# Side-chain replacements in a nanobody against 4a-hydroxytetrahydrobiopterin dehydratase

The target was 4a-hydroxytetrahydrobiopterin dehydratase from Methanomicrobiales, possibly a single domain of the full protein. The site combined its N-terminal segment and the following loop with the faces of several helices.

Target sequence: MELASMTCTPNIEGISPLTRKEVFDLRHEVAGWSLADGRLTRRFALKSFQECLDFIGEIAGLAAQQGHFPDIAITEQRYVEIAWYSYACGGLTLNDFIMAAKINSRAFTRSGMQI

The binder was a 126-residue nanobody, numbered sequentially along the chain rather than by an antibody convention.

Starting design: QVQLQESGGGLVQAGGSLTLSCAVSGLTFSTKAMGWFRQAPGKEREFVAAISAKGNIPYYTDSVKGRFTISRDNAKNTVFLQMNSLKPEDTAVYYCAAEEDDSLVFPWRPSGYAYWGQGTQVTVSS

This is the structural model for those sequences.
Amino acid sequence: MELASMTCTPNIEGISPLTRKEVFDLRHEVAGWSLADGRLTRRFALKSFQECLDFIGEIAGLAAQQGHFPDIAITEQRYVEIAWYSYACGGLTLNDFIMAAKINSRAFTRSGMQI
Amino acid sequence: QVQLQESGGGLVQAGGSLTLSCAVSGLTFSTKAMGWFRQAPGKEREFVAAISAKGNIPYYTDSVKGRFTISRDNAKNTVFLQMNSLKPEDTAVYYCAAEEDDSLVFPWRPSGYAYWGQGTQVTVSS
Repeated sequence: MELASMTCTPNIEGISPLTRKEVFDLRHEVAGWSLADGRLTRRFALKSFQECLDFIGEIAGLAAQQGHFPDIAITEQRYVEIAWYSYACGGLTLNDFIMAAKINSRAFTRSGMQI
Repeated sequence: QVQLQESGGGLVQAGGSLTLSCAVSGLTFSTKAMGWFRQAPGKEREFVAAISAKGNIPYYTDSVKGRFTISRDNAKNTVFLQMNSLKPEDTAVYYCAAEEDDSLVFPWRPSGYAYWGQGTQVTVSS
């Protein structure tokens, strides 16, 4: 999956975010993610609060490697909500889609996809 | 008439370096995003790197990040790929490509590029 194999680019301050059309076209590359309030979001169901923390730890490691970080919440003790947004640009960029694709391609998403 | 001509390929030992160049004529180079792709025998053409028209936004495939650097000189209508720490798996024909504009929405897709060079062979021996 080539989008998942791309590296996030740094220094995106002042770059125009993706247009509405471009975001719409890119959504097909990231199955399971939704567009909400200008964010690229997904909710993962885990078996316990501890599994949510472990999952978040894996996401944090990936984010640190790529230099691009999501908003994260645990809700109802067993759901992890992830939202991608490029705050430096005030919208969505290819980095947000790269990160969503990387999450989809990793083994840890198998547990979340079963629910 | 649009022409993209790659150069700088050759045979090099693992750990070595090469610089690829792509001279572009017949279009307004400074308004086009540029990309590098490669194709090993029996494999699909794969994305290597892309760069915005202004030269300020690069993208790379993970396997070359930190080893390859894409750059451009708009005064010379040339895009470059500096390849360091070469590995045998980097062996391929390398192609430069130009978008019709500077969108970089699907930089990894060959279909996003309107113009292509003929390719230059890079061979990395173990």

Nothing here was measured: all structures were modelled, and every effect on binding was a computational judgement of the modelled interface.

In the starting model, the nanobody's CDR2 and adjoining framework lay along the target's S5 to T9 stretch and reached I15, L94 and I98. CDR3 covered the target's N-terminus and the helix carrying E22, D25, L26 and E29. Each round applied one or more replacements to the running best and was compared with it.

## Round 1: N to D at position 56

Replacing N with D at position 56, in CDR2, was predicted to be strongly deleterious. The binder's N56 had made no consistent contact with the target, and the variant could not be placed reliably. The replacement added a negative charge with little change in shape, but no lost contact accounted for the result. The starting design remained the running best.

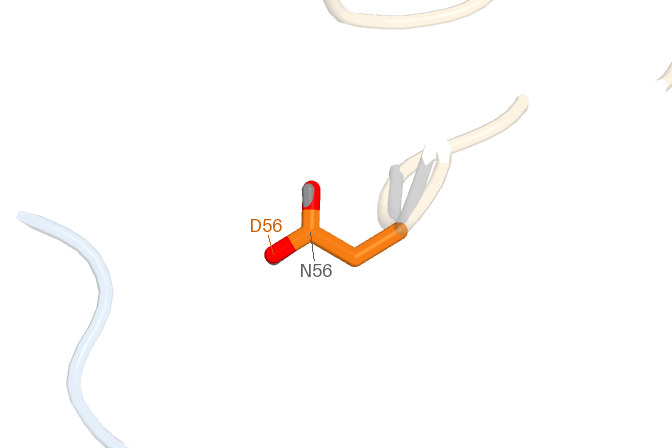
N to D at position 56, overlaid on the earlier pose, with the old side chain gray, the new one orange and no target residue (otherwise blue) near enough to draw. In every panel, a dashed line is a polar contact in that particular model; the text follows the consensus of the predictions, so the two can differ.

## Round 2: Y to R at position 59

With Y to R at position 59, also in CDR2, predicted affinity fell sharply. The tyrosine had rested against the target's M6, T9, L94 and I98, whereas the arginine variant had no dependable binding mode. A flexible, charged side chain was probably a poor substitute for a ring on this largely nonpolar patch. Y59 was kept.

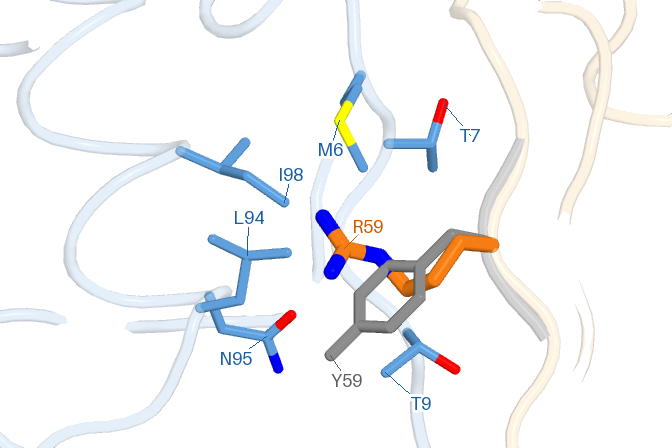
Y to R at position 59, overlaid on the earlier pose, with target M6, T9, L94 and I98.

## Round 3: I to L at position 57

The CDR2 replacement I to L at position 57 was expected to enhance affinity. Isoleucine had touched only the target's I15, while leucine reached T9 as well. The two are equally large and similarly hydrophobic, but leucine branches one carbon farther from the backbone, which may have let it span both loop residues. This variant became the running best.

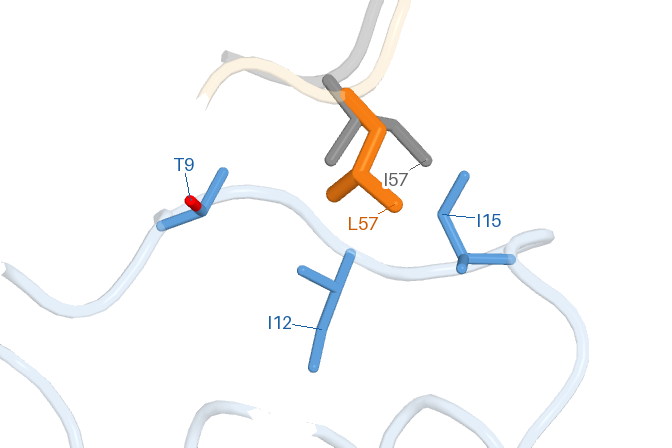
I to L at position 57, with target T9, I12 and I15.

## Round 4: N to D at position 56

N to D at position 56, now alongside L57, sent computed binding steeply down. The asparagine had just grazed the target's I15, and with aspartate the complex had no well-defined arrangement. So marginal a contact hardly explained the size of the effect. The replacement was dropped.

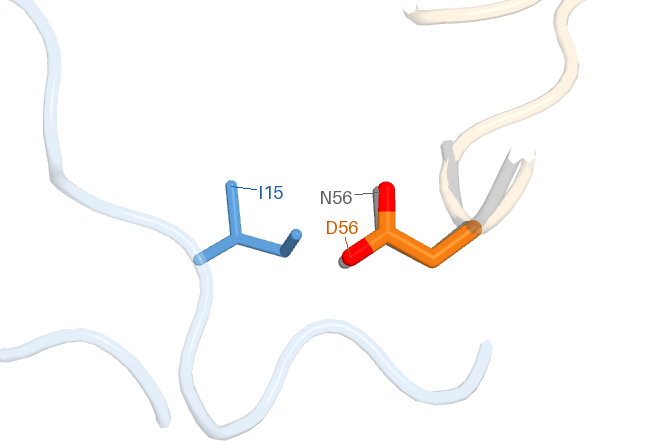
N to D at position 56, overlaid on the earlier pose, with target I15.

## Round 5: E to K at position 100

For E to K at position 100, in CDR3, predicted affinity was much lower. The binder's E100 had no persistent partner on the target, yet the lysine variant could not be docked with confidence. Reversing the charge might have disturbed the conformation of CDR3, although the contacts offered no evidence on this. E100 stayed.

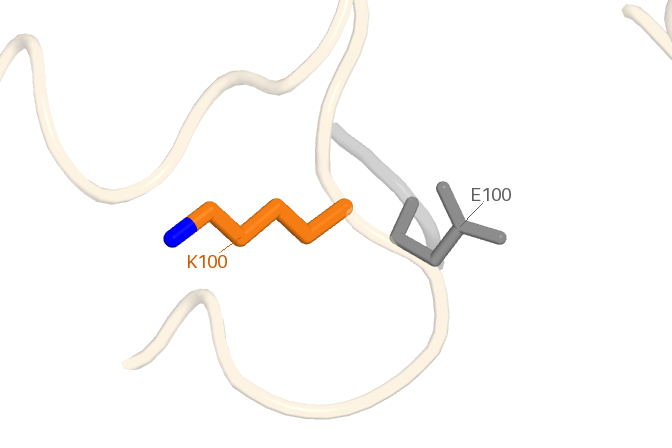
E to K at position 100, overlaid on the earlier pose, with no target residue near enough to draw.

## Round 6: R to K at position 109

Predicted affinity rose with R to K at position 109, in CDR3. Arginine had formed a salt bridge with the target's E29, and lysine preserved it. Next door, the binder's W108 gained contact with target L26. The slimmer cationic group may have let the tryptophan settle closer to the helix while still pairing with the glutamate. The running best now carried L57 and K109.

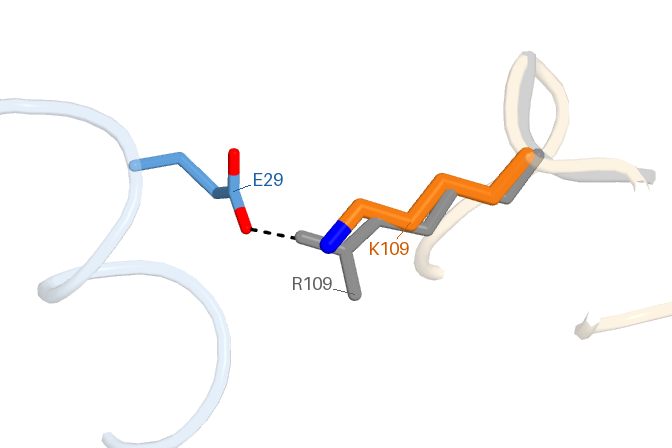
R to K at position 109, with target E29.

## Round 7: E to K at position 100

On this updated background, E to K at position 100 was predicted to be highly deleterious. As before, the glutamate made no lasting target contact and the variant had no credible placement. The repeat suggested an indirect role for the binder's E100, but its nature remained unexplained. The running best was unchanged.

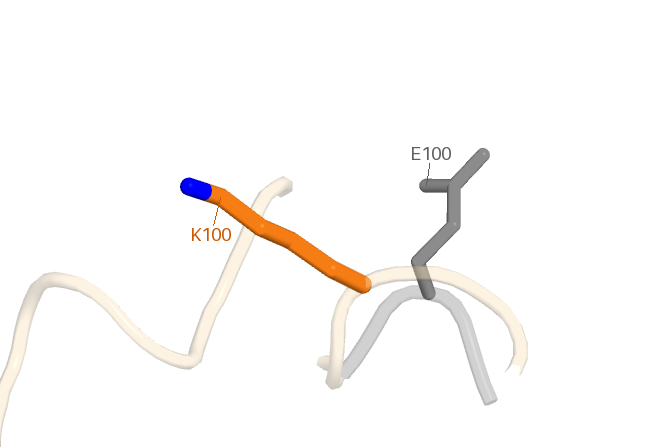
E to K at position 100, overlaid on the earlier pose, with no target residue near enough to draw.

## Round 8: Y to F at position 59

Y to F at position 59 was expected to reduce affinity greatly. Phenylalanine held on to the target's M6 and L94 but lost T9 and I98, and the binder's P58 stopped packing against T9. Only the hydroxyl had been removed, so an aromatic ring alone appeared insufficient. No hydrogen bond had been identified for that group, which may instead have supplied reach or helped orient the ring. Tyrosine was retained.

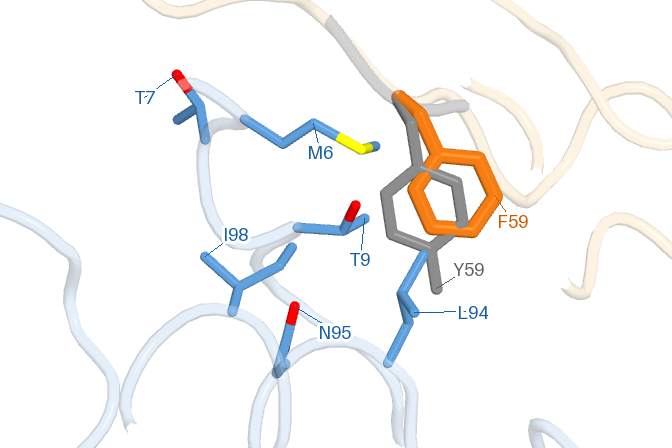
Y to F at position 59, with target M6, T9, L94 and I98.

## Round 9: W to I at position 108

Computed binding went far down after W to I at position 108, in CDR3. The tryptophan had lain across the target's M1, E2, L3, M6, L26 and E29, linking the N-terminus to the adjacent helix. With isoleucine, no convincing complex emerged. A small branched side chain presumably could not cover the surface spanned by the indole, and W108 remained.

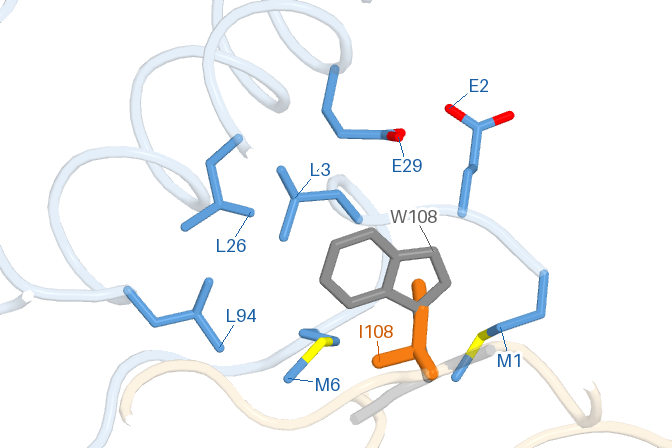
W to I at position 108, overlaid on the earlier pose, with target M1, E2, L3, M6, L26 and E29.

## Round 10: F to V at position 106

The CDR3 replacement F to V at position 106 lowered predicted affinity severely. The phenyl ring had sat against the target's D25, L26 and E29, while the valine variant's position was uncertain. Even an acidic helix offers nonpolar surface, here from leucine and the methylenes of the acidic side chains, and valine was probably too short to use it. F106 was kept.

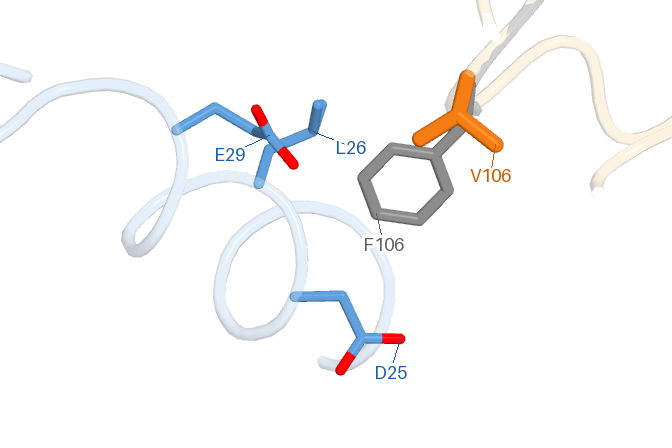
F to V at position 106, with target D25, L26 and E29.

## Round 11: Positions 56, 107 and 112

N to D at position 56, P to F at position 107 and G to A at position 112 were together predicted to be strongly deleterious. In the running best, N56 had skimmed the target's I15, P107 in CDR3 had packed against M6 and L94, and G112, later in that loop, had no stable target contact. The variant gave no trustworthy binding mode. Removing proline and glycine could have altered the loop backbone, but the effect could not be assigned to any one replacement. The combination was discarded.

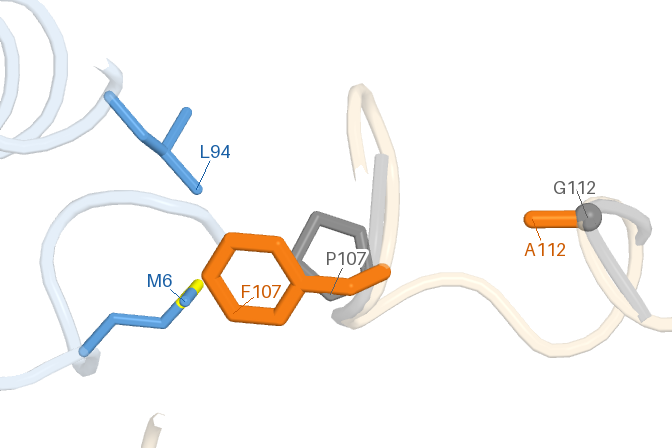
P to F at position 107 and G to A at position 112, overlaid on the earlier pose, with target M6 and L94.

## Round 12: L to R at position 57

Predicted affinity was far lower with L to R at position 57. Arginine still met the target's I15 but no longer reached T9. The losses spread along CDR2: P58 gave up its packing on T9, and Y59 lost both T9 and I98. The long, charged side chain apparently unseated a segment that a compact hydrophobic one had supported. L57 stayed in place.

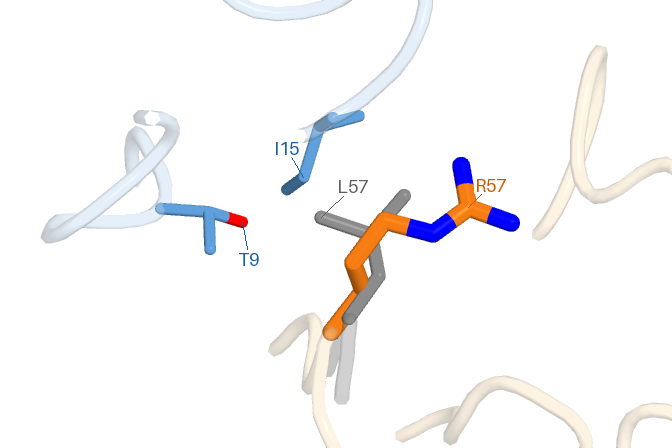
L to R at position 57, with target T9 and I15.

## Round 13: P to D at position 107

P to D at position 107 was expected to reduce affinity by a wide margin. Proline had nestled against the target's M6 and L94, and the aspartate variant could not be positioned with any certainty. A carboxylate between these hydrophobic residues would lose water without gaining a partner, a plausible cause of the drop. The running best kept its proline.

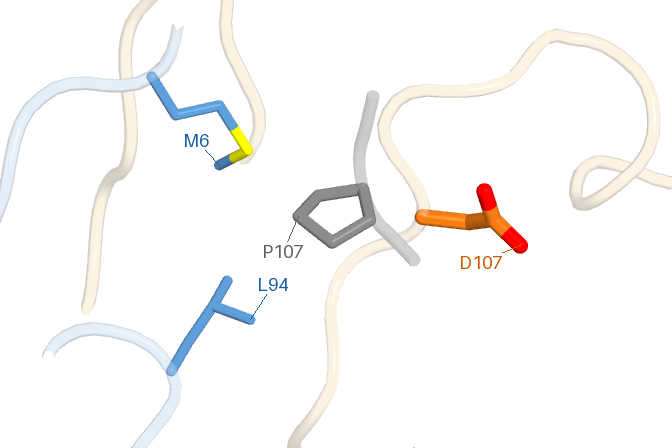
P to D at position 107, with target M6 and L94.

## Round 14: Positions 57, 103 and 106

With L to I at position 57, S to G at position 103 and F to P at position 106, computed binding went down sharply. Beforehand, L57 had contacted the target's T9 and I15, S103 in CDR3 had brushed E22, and F106 had covered D25, L26 and E29. No reliable complex was obtained afterwards. Undoing round 3 and removing the ring examined in round 10 were both likely liabilities, though the individual contributions were not separated. None was carried forward.

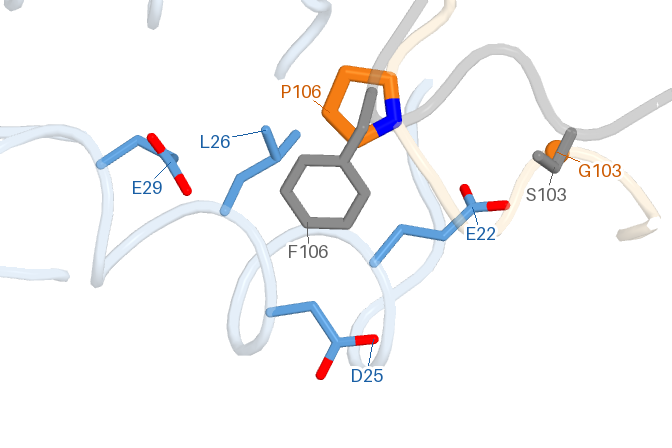
F to P at position 106 and S to G at position 103, overlaid on the earlier pose, with target E22, D25, L26 and E29.

## Round 15: Positions 56, 99 and 107

N to D at position 56, E to R at position 99 and P to F at position 107 were together predicted to be beneficial. D56 packed against the target's I15, which asparagine had only grazed. F107 took over proline's contacts with M6 and L94, consistent with a preference for nonpolar side chains there. Position 99, in CDR3, had no regular target contact with either residue. In the binder's framework, T61 and D62 gained packing on target M6, and D62 added a hydrogen bond to the T7 backbone, while Y59 lost M6.

This variant differed from that of round 11 only in having R99 and retaining G112. Arginine may have compensated for the other replacements, alanine may have been harmful, or both; the contacts did not settle it. All three replacements entered the running best.

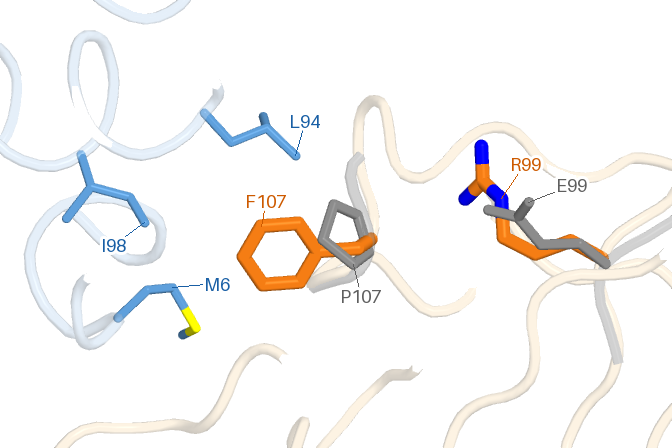
P to F at position 107 and E to R at position 99, with target M6, L94 and I98.

## The resulting design

The best design overall was that of round 15, which differed from the start by D56, L57, R99, F107 and K109. Its predicted affinity was much higher than that of the starting nanobody, and its interface was modelled with confidence.

Final design: QVQLQESGGGLVQAGGSLTLSCAVSGLTFSTKAMGWFRQAPGKEREFVAAISAKGDLPYYTDSVKGRFTISRDNAKNTVFLQMNSLKPEDTAVYYCAAREDDSLVFFWKPSGYAYWGQGTQVTVSS

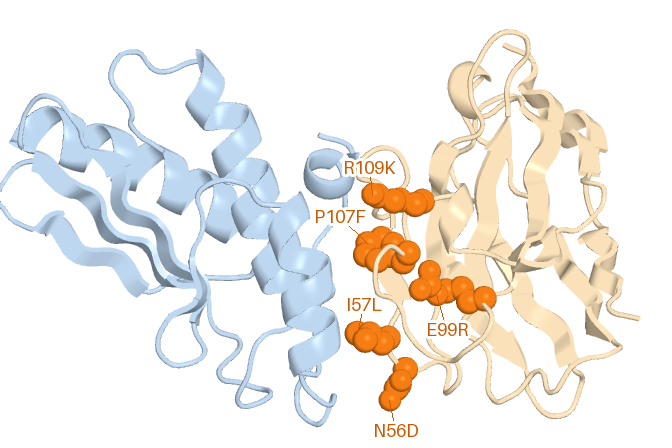
The whole final complex, with the target pale blue, the binder pale orange and the side chains that differ from the start as orange spheres.

## What this target wants from a binder

In CDR2, the predictions favored leucine at position 57, spanning the target's T9 and I15, and tyrosine at 59, against T9, L94 and I98. In CDR3, they favored large aromatics: F106 on the D25 to E29 helix face and W108 between that helix and the N-terminus. Position 107 suited a nonpolar residue against target M6 and L94, either proline or, together with D56 and R99, phenylalanine. At 109, lysine was preferred to arginine as the partner for target E29.

The final model also used contacts whose binder residues were never varied. The backbones of P58, Y60 and D62 hydrogen-bonded to the target's T9, T7 and S5, respectively, and D62 formed a salt bridge with target K102.

The predictions argued against arginine at 57 or 59, aspartate at 107, loss of the Y59 hydroxyl, smaller side chains at 106 or 108, and lysine at 100. Aspartate at 56 was disfavored on its own and was supported only in combination with R99 and F107.